# Mutating a nanobody against a 4Fe-4S ferredoxin-type protein

Our target was a 4Fe-4S ferredoxin-type domain-containing protein from Chlorobiaceae.

Target sequence: MPREEIPWFPVIKPELCNGCGDCKVLCKPGVFELGEPDPTGIHRPKLIVAHPMNCLVLCDRCVPICTSGAIVLPKKEDFEKYVEYLD

Starting nanobody, numbered sequentially rather than by an antibody scheme: EVQLVESGGGLVQPGGSLRLSCAASGFTFDNNTMSWVRQAPGKGLEWVATIRRILHAADYVDSVKGRFTISRDNAKKSLYLQMNSLRAEDTAVYYCAKESSHYPYDYSRGQGTLVTVSS

Here is the predicted structure of the unmutated complex.
């Protein structure tokens, strides 16, 4: 089954993201990148999900590293039908 | 009680180099992501670079990539910015900044150090 047919990837709530970038550092597949410059110039850029299809199916490591709670993933129970493809 | 003191600014010709330093105190330096921001004369603030606590991973604004290098020395509680191939548009007051990763969000920066790039 092609990876792009499996809708498993994080979503960032931008209002909760402070741009610390720990998710980008942790995620070896490279799901996250820097977003647009902060309009005030004071703050570092927030993170965006630039490459959602790089996310490993059922990987949720980015959630606990994001202490602000900005990262949301789908429910794992909705993805049990894909388990036989994930050795 | 957070103190950030920048130094190393000065007058330099285009193409030249400068190394900025920031001495930090009043917080646990090792646990904090650190940044440089700058303000050109008559303009707003611009984020320049960030160095993280995890692996000291760094990110830069596009206009300085390949020319500037951010680094840190946790033992000396110090942040650095190596600036090479300086251009007139790099003229600014440069600030060392601490921005919290957790609630309550907090932002601190020093008084700044002036970098002037002129013939």
């Amino acid at each position: 089954m092609p990876r792009e047919e499996i809708p498993w990837f994080p979503v960032i709530k931008p209002e909760l993201c402070n741009g610390c970038g720990d998710c980008k550092v942790l995620c070896k597949p490279g799901v996250f990148e820097l977003g647009e410059p902060d309009p005030t110039g004071i703050h570092r850029p927030k993170l965006i999900v630039a490459h959602p299809m790089n996310c490993l199916v059922l990987c949720d490591r980015c959630v606990p590293i994001c202490t602000s709670g900005a990262i949301v993933l789908p429910k794992k129970e909705d993805f049990e039908k894909y388990v036989e493809y994930l050795d | 009680e957070v103190q950030l003191v920048e130094s190393g600014g000065g007058l330099v010709q285009p193409g030249g180099s400068l190394r900025l330093s920031c001495a930090a105190s009043g917080f646990t330096f090792d646990n904090n992501t650190m940044s440089w921001v700058r303000q050109a004369p008559g303009k707003g603030l611009e984020w320049v670079a960030t160095i993280r606590r995890i692996l000291h991973a760094a990110d830069y604004v596009d206009s300085v990539k390949g020319r500037f290098t951010i680094s840190r020395d946790n033992a000396k509680k110090s942040l650095y910015l190596q600036m090479n191939s300086l251009r007139a548009e790099d003229t600014a007051v440069y600030y060392c900044a601490k921005e919290s990763s957790h609630y309550p969000y907090d932002y601190s920066r020093g008084q700044g150090t002036l970098v002037t790039v002129s013939s």

Every structure and every change in binding was predicted by computation, and none was confirmed by measurement.

## 1. Binder positions 33 and 59

We began with threonine 33 to glycine and aspartate 59 to glutamate. Predicted affinity for the target worsened sharply.

In the starting binder, Thr33 in CDR1 rested against target Arg44, while Asp59 in CDR2 formed a salt bridge with target Lys24 and touched target Leu34. The variant could not be placed reliably on the target, so its contacts offered no explanation. The starting design remained our incumbent, the best so far and the basis for the next variant.

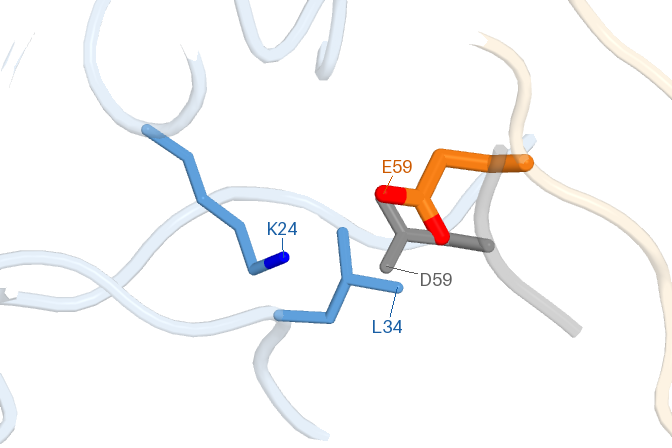
Aspartate 59 to glutamate, with the old side chain in gray, the new one in orange, and target Lys24 and Leu34 in blue. Dashes in these pictures mark polar contacts in a single prediction; some don't hold up in repeat predictions, and the text doesn't count them.

## 2. Binder positions 52, 101 and 105

With arginine 52 to glycine, serine 101 to glycine and tyrosine 105 to histidine, the binder was predicted to bind far less tightly.

Binder Arg52 had hydrogen-bonded to the backbone of target Cys20, and both CDR3 residues had touched target Asn18. No dependable complex emerged. The glycines may have made the loops too flexible, but we could not separate the mutations. The incumbent stayed.

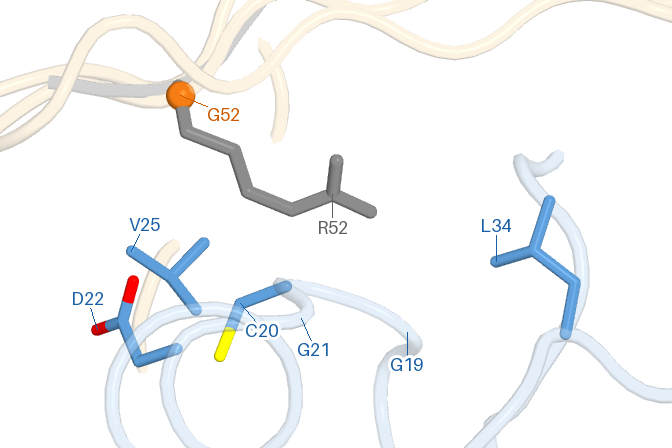
Arginine 52 to glycine, laid onto the earlier design's pose, with target Cys20, Gly21 and Asp22.

## 3. Binder positions 33 and 58

The variant with threonine 33 to aspartate and alanine 58 to proline seemed, in the prediction, to bind more strongly than the incumbent.

Binder Asp33 kept the contact with target Arg44 and added a salt bridge to it. That attraction plausibly outweighed the costs: Asp33 sat near the like charge of target Asp22, and binder Glu99 lost its hydrogen bonds to target His43 and Arg44. Position 58 made no lasting contact before or after, although proline might have helped by stiffening CDR2. Both mutations were carried forward.

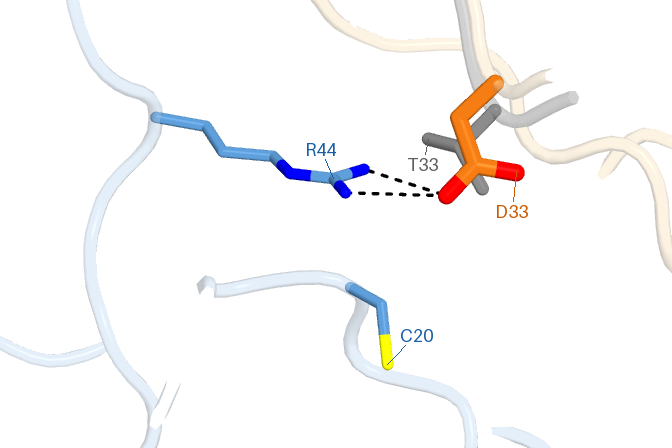
Threonine 33 to aspartate, with target Cys20 and Arg44.

## 4. Binder positions 32, 52 and 102

Together, asparagine 32 to aspartate, arginine 52 to glycine and histidine 102 to tyrosine were computed to be highly unfavorable for binding.

Glycine gave up the arginine's hydrogen bond and its packing against target Cys20, Gly21 and Val25, a likely source of the loss. Binder Tyr102 settled against target Thr67, apparently without compensating, and position 32 stayed out of steady contact. We kept the incumbent.

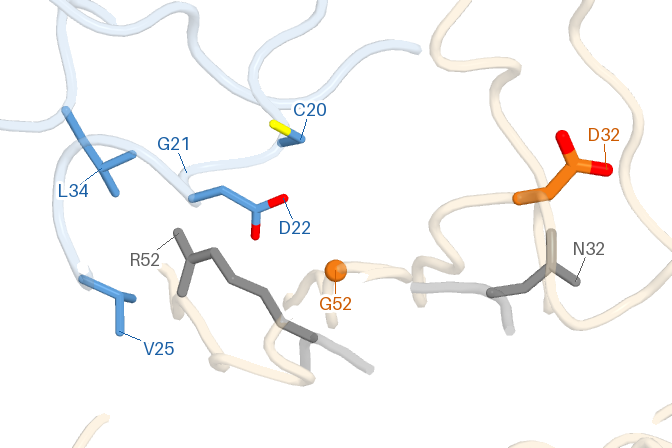
Arginine 52 to glycine and asparagine 32 to aspartate, with target Cys20, Gly21 and Val25.

## 5. Binder positions 59 and 101

Next came aspartate 59 to glutamate and serine 101 to glycine. Predicted affinity fell steeply.

Here the contacts explained little. Binder Glu59 still paired with target Lys24, and binder Gly101 retained the backbone hydrogen bond to target Asn18. Elsewhere, binder Ile54 slipped off target Asp22 and Leu26, so perhaps the longer acid nudged CDR2. Neither mutation was kept.

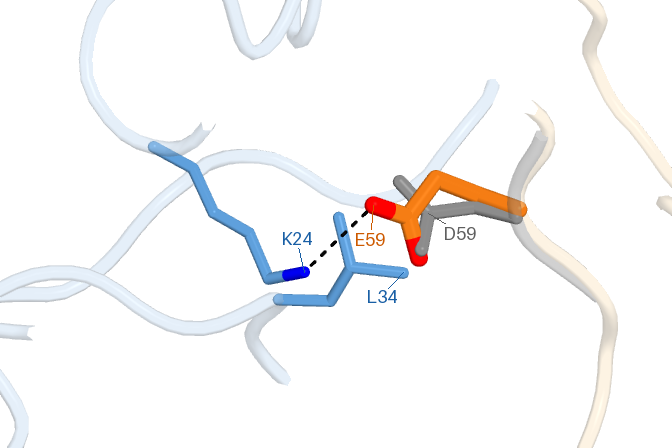
Aspartate 59 to glutamate, with target Lys24 and Leu34.

## 6. Binder positions 50 and 52

With threonine 50 to valine and arginine 52 to glutamine, the modelled binder appeared to hold the target much less tightly.

Binder Val50, like the threonine, only grazed target Arg44. Binder Gln52 preserved the hydrogen bond to target Cys20 but lost the arginine's packing, and binder Ile54 again lost contacts. The hydrogen bond alone was apparently not enough, and the incumbent stood.

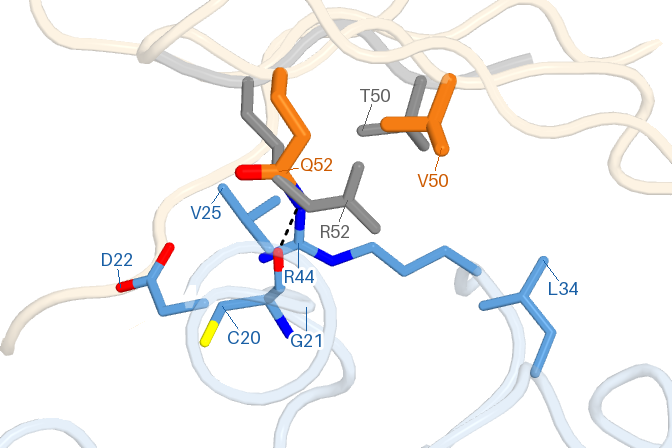
Arginine 52 to glutamine and threonine 50 to valine, with target Cys20, Val25 and Arg44.

## 7. Binder positions 32, 33 and 54

The variant carrying asparagine 32 to histidine, aspartate 33 to threonine and isoleucine 54 to leucine was predicted to bind far more weakly than the incumbent.

Its position on the target was uncertain. Still, neutral threonine could not replace the salt bridge to target Arg44, and leucine may have fitted differently where isoleucine had met target Asp22, Val25 and Leu26. The mutations were dropped.

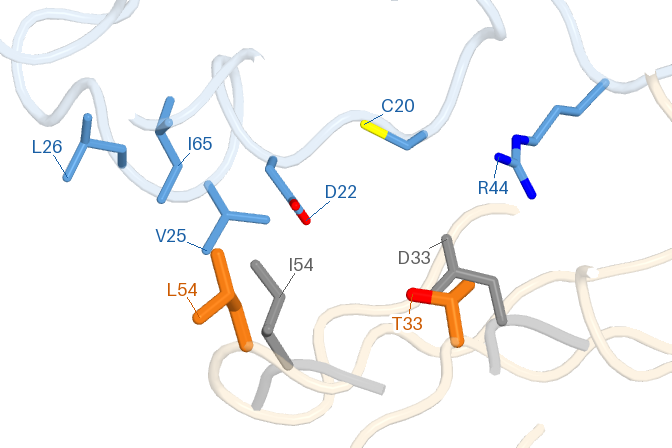
Isoleucine 54 to leucine and aspartate 33 to threonine, with target Asp22, Val25, Leu26 and Arg44.

## 8. Binder positions 50 and 52

Threonine 50 to aspartate, paired with arginine 52 to threonine, was strongly unfavorable for predicted binding.

You might have expected another acid near target Arg44 to help, but no trustworthy complex was found. Burying a charge can be costly, and threonine lacked the reach of binder Arg52 across target Cys20, Gly21 and Val25. Either could have mattered. The incumbent was unchanged.

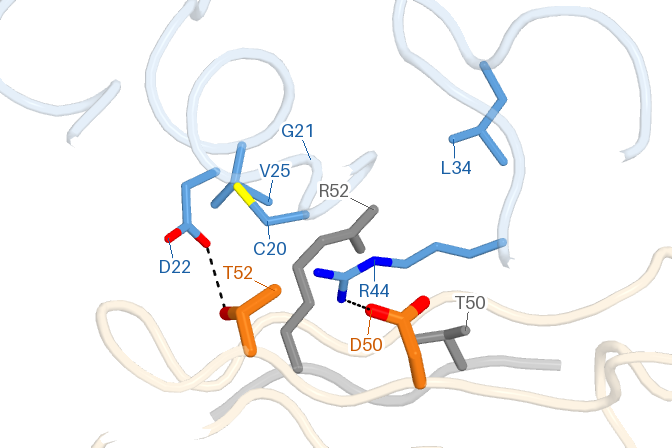
Arginine 52 to threonine and threonine 50 to aspartate, with target Cys20, Val25 and Arg44.

## 9. Binder positions 59 and 101

Then we had aspartate 59 to glycine and serine 101 to glycine. Computed affinity worsened.

The binder lost its salt bridge to target Lys24, the adjoining contact with target Leu34 and its backbone hydrogen bond to target Asn18. Yet the decline was milder than in variant 5, which differed only in having glutamate at 59. This suggested that an overlong acid could cost more here than having no side chain. The incumbent held.

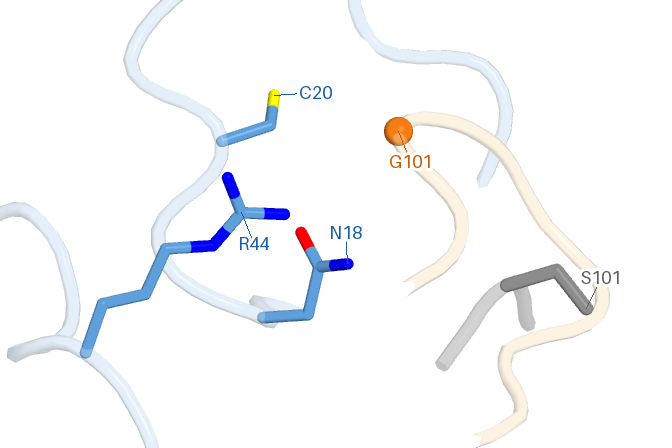
Serine 101 to glycine, with the old binder laid onto the new pose beside target Asn18, Cys20 and Arg44.

## 10. Binder positions 53 and 107

With arginine 53 to glycine and tyrosine 107 to tryptophan, the binder was predicted to bind much less tightly.

The larger ring lay against target Ile42 and His43, where tyrosine had only brushed Ile42. However, binder Arg53's salt bridge to target Asp22 vanished. Binder Arg52 took over that pairing and left target Gly21 and Val25, a rearrangement that may have outweighed the new packing. Neither mutation survived.

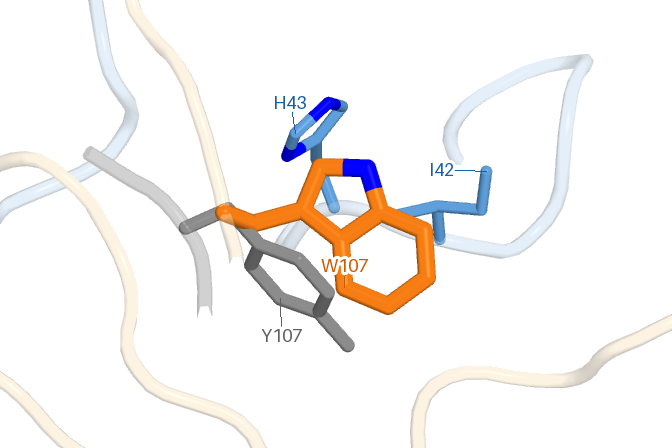
Tyrosine 107 to tryptophan, with target Ile42 and His43.

## 11. Binder positions 52 and 56

The variant with arginine 52 to serine and histidine 56 to tyrosine seemed, as modelled, to bind more strongly than the incumbent.

Binder Ser52 nestled against target Cys20 and hydrogen-bonded to target Asp22, while binder Arg53 traded its salt bridge with Asp22 for a hydrogen bond to target Thr67. Binder Tyr56 made only glancing contact with target Asp22, where histidine had no steady contact.

Why might serine have suited a site where glycine, glutamine and threonine had accompanied losses? Perhaps it offered a hydroxyl with very little bulk, although each came with different companion mutations and Tyr56 may have contributed. This variant became the incumbent.

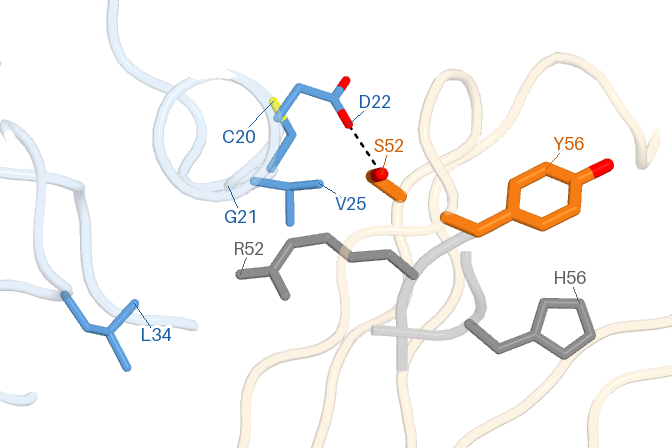
Arginine 52 to serine and histidine 56 to tyrosine, with target Cys20, Asp22 and Val25.

## 12. Binder positions 33 and 55

Aspartate 33 to threonine, together with leucine 55 to glycine, was predicted to be very unfavorable for binding.

Binder Leu55 had covered target Val25, Leu26 and Ile65, a hydrophobic patch that glycine could not fill. Binder Thr33 touched target Cys20 instead of pairing with target Arg44. The whole binder shifted, and its Asp59 switched from target Lys24 to Arg44, as though the complex had lost its anchors. We retained the incumbent.

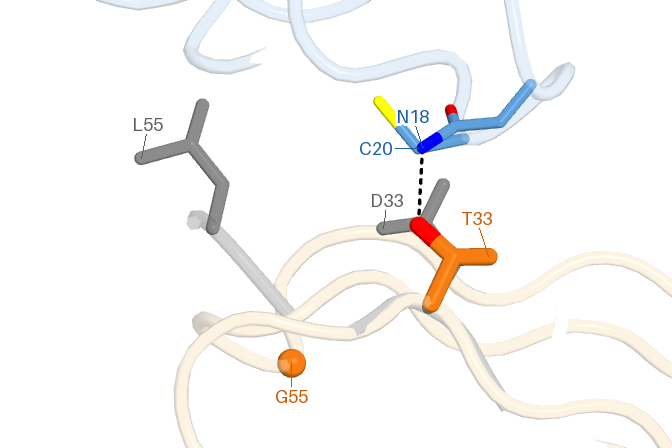
Leucine 55 to glycine and aspartate 33 to threonine, with the old binder laid onto the new pose beside target Asn18 and Cys20.

## 13. Binder positions 52 and 59

Next were serine 52 to threonine and aspartate 59 to tyrosine. Predicted affinity dropped a long way.

We had no reliable structure to inspect. Tyrosine removed the charge that had paired with target Lys24, and threonine's extra methyl group might have crowded target Cys20 or Asp22. The incumbent remained.

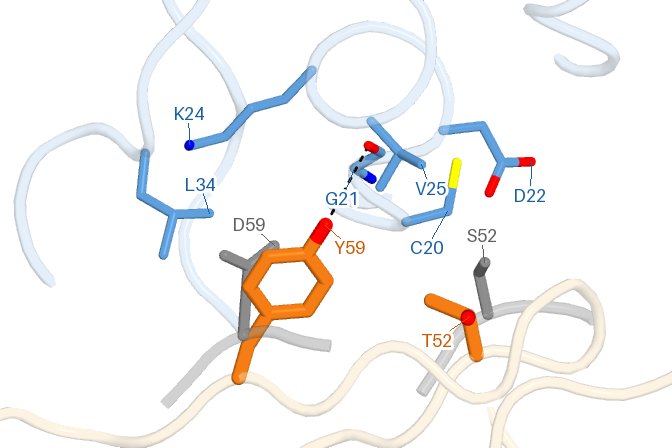
Aspartate 59 to tyrosine and serine 52 to threonine, with target Cys20, Asp22, Lys24 and Leu34.

## 14. Binder positions 50 and 54

With threonine 50 to tryptophan and isoleucine 54 to arginine, the modelled binder appeared to bind far less tightly.

Both side chains gained contacts: binder Trp50 reached target Cys20 as well as Arg44, and binder Arg54 formed a salt bridge with target Asp22. But binder Asp33 lost target Arg44, which now paired with binder Asp59, and binder Ser52 came off target Cys20. The added bulk probably displaced more useful interactions. Both mutations were discarded.

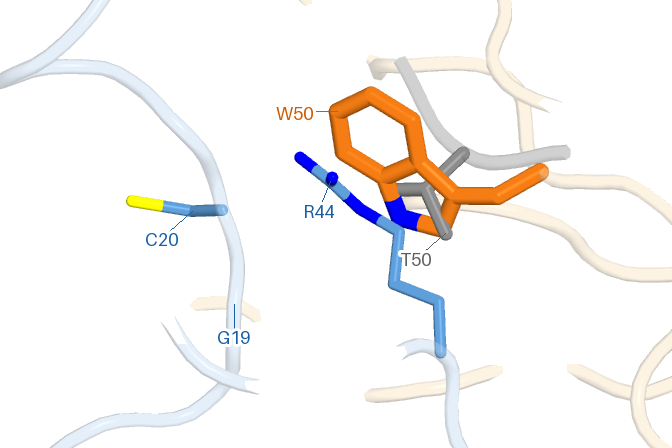
Threonine 50 to tryptophan, with target Gly19, Cys20 and Arg44.

## 15. Binder positions 53, 57 and 100

The variant combining arginine 53 to serine, alanine 57 to isoleucine and serine 100 to aspartate was computed to bind much more weakly than the incumbent.

Binder Arg53 had reached target Thr67, binder Ala57 had sat against target Gly21 and Val25, and binder Ser100 had hardly made contact. Serine may have been too short or isoleucine too large, but without a credible complex these remained guesses. The incumbent stayed.

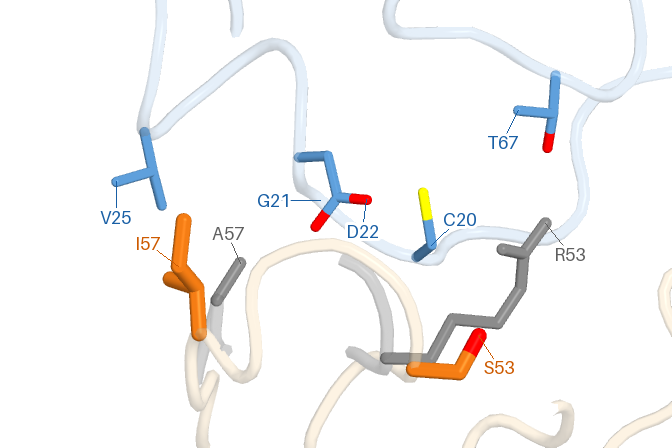
Alanine 57 to isoleucine and arginine 53 to serine, with target Gly21, Val25 and Thr67.

## 16. Binder positions 58, 101 and 105

Proline 58 to glutamate, serine 101 to histidine and tyrosine 105 to histidine were together predicted to be favorable for binding.

The contacts did not tell us why. Binder Glu58 merely skimmed target Lys24, and the histidines gave up hydrogen bonds to target Asn18 and the backbone of target Cys17. Longer-range attraction between glutamate and lysine was one possibility. All three mutations were kept.

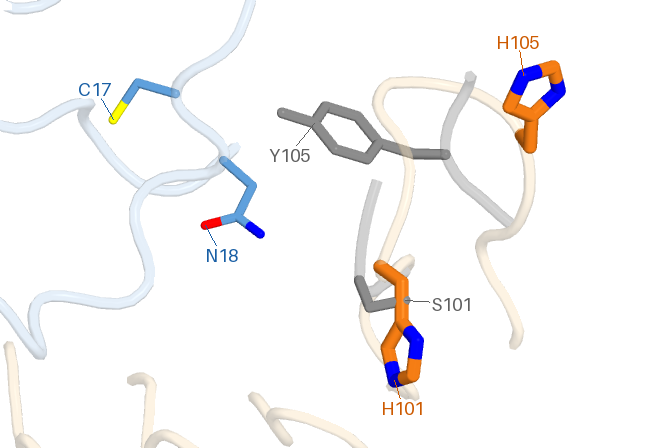
Tyrosine 105 to histidine and serine 101 to histidine, with target Cys17 and Asn18.

## What the predictions favored

Variant 16 was the best overall, predicted to bind far better than the starting nanobody. It differed from the start by carrying Asp33, Ser52, Tyr56, Glu58, His101 and His105.

Final sequence: EVQLVESGGGLVQPGGSLRLSCAASGFTFDNNDMSWVRQAPGKGLEWVATISRILYAEDYVDSVKGRFTISRDNAKKSLYLQMNSLRAEDTAVYYCAKESHHYPHDYSRGQGTLVTVSS

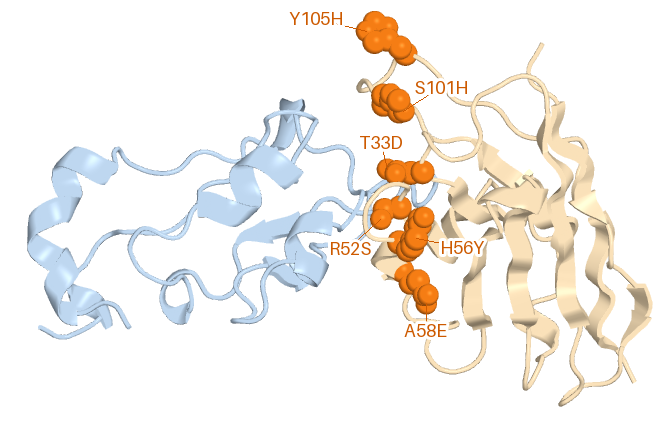
The whole final complex, with the target in pale blue, the binder in pale orange and side chains that differ from the start as orange spheres.

So what did this target want? Mutations always came in groups, so the lessons for single positions are inferences.

The predictions favored acids facing the target's positive charges. Binder Asp33 and Glu99 paired with target Arg44, with binder Trp47 and Thr50 packed alongside, and the short acid of binder Asp59 met target Lys24. They also favored hydrophobic cover, with binder Leu55 over target Val25, Leu26 and Ile65, and framework Leu45 against target Ile42. Around target Cys20, Gly21 and Asp22, they favored the binder's small, polar Ser52 and compact Ala57, with its long Arg53 reaching target Thr67.

They disfavored variants that removed the acid at binder position 33, replaced Asp59 even with glutamate, put glycine at 52, 53 or 55, or added bulk at 50 or 57. New contacts generally brought no predicted gain when the pairing of binder Asp33 with target Arg44 was lost along the way.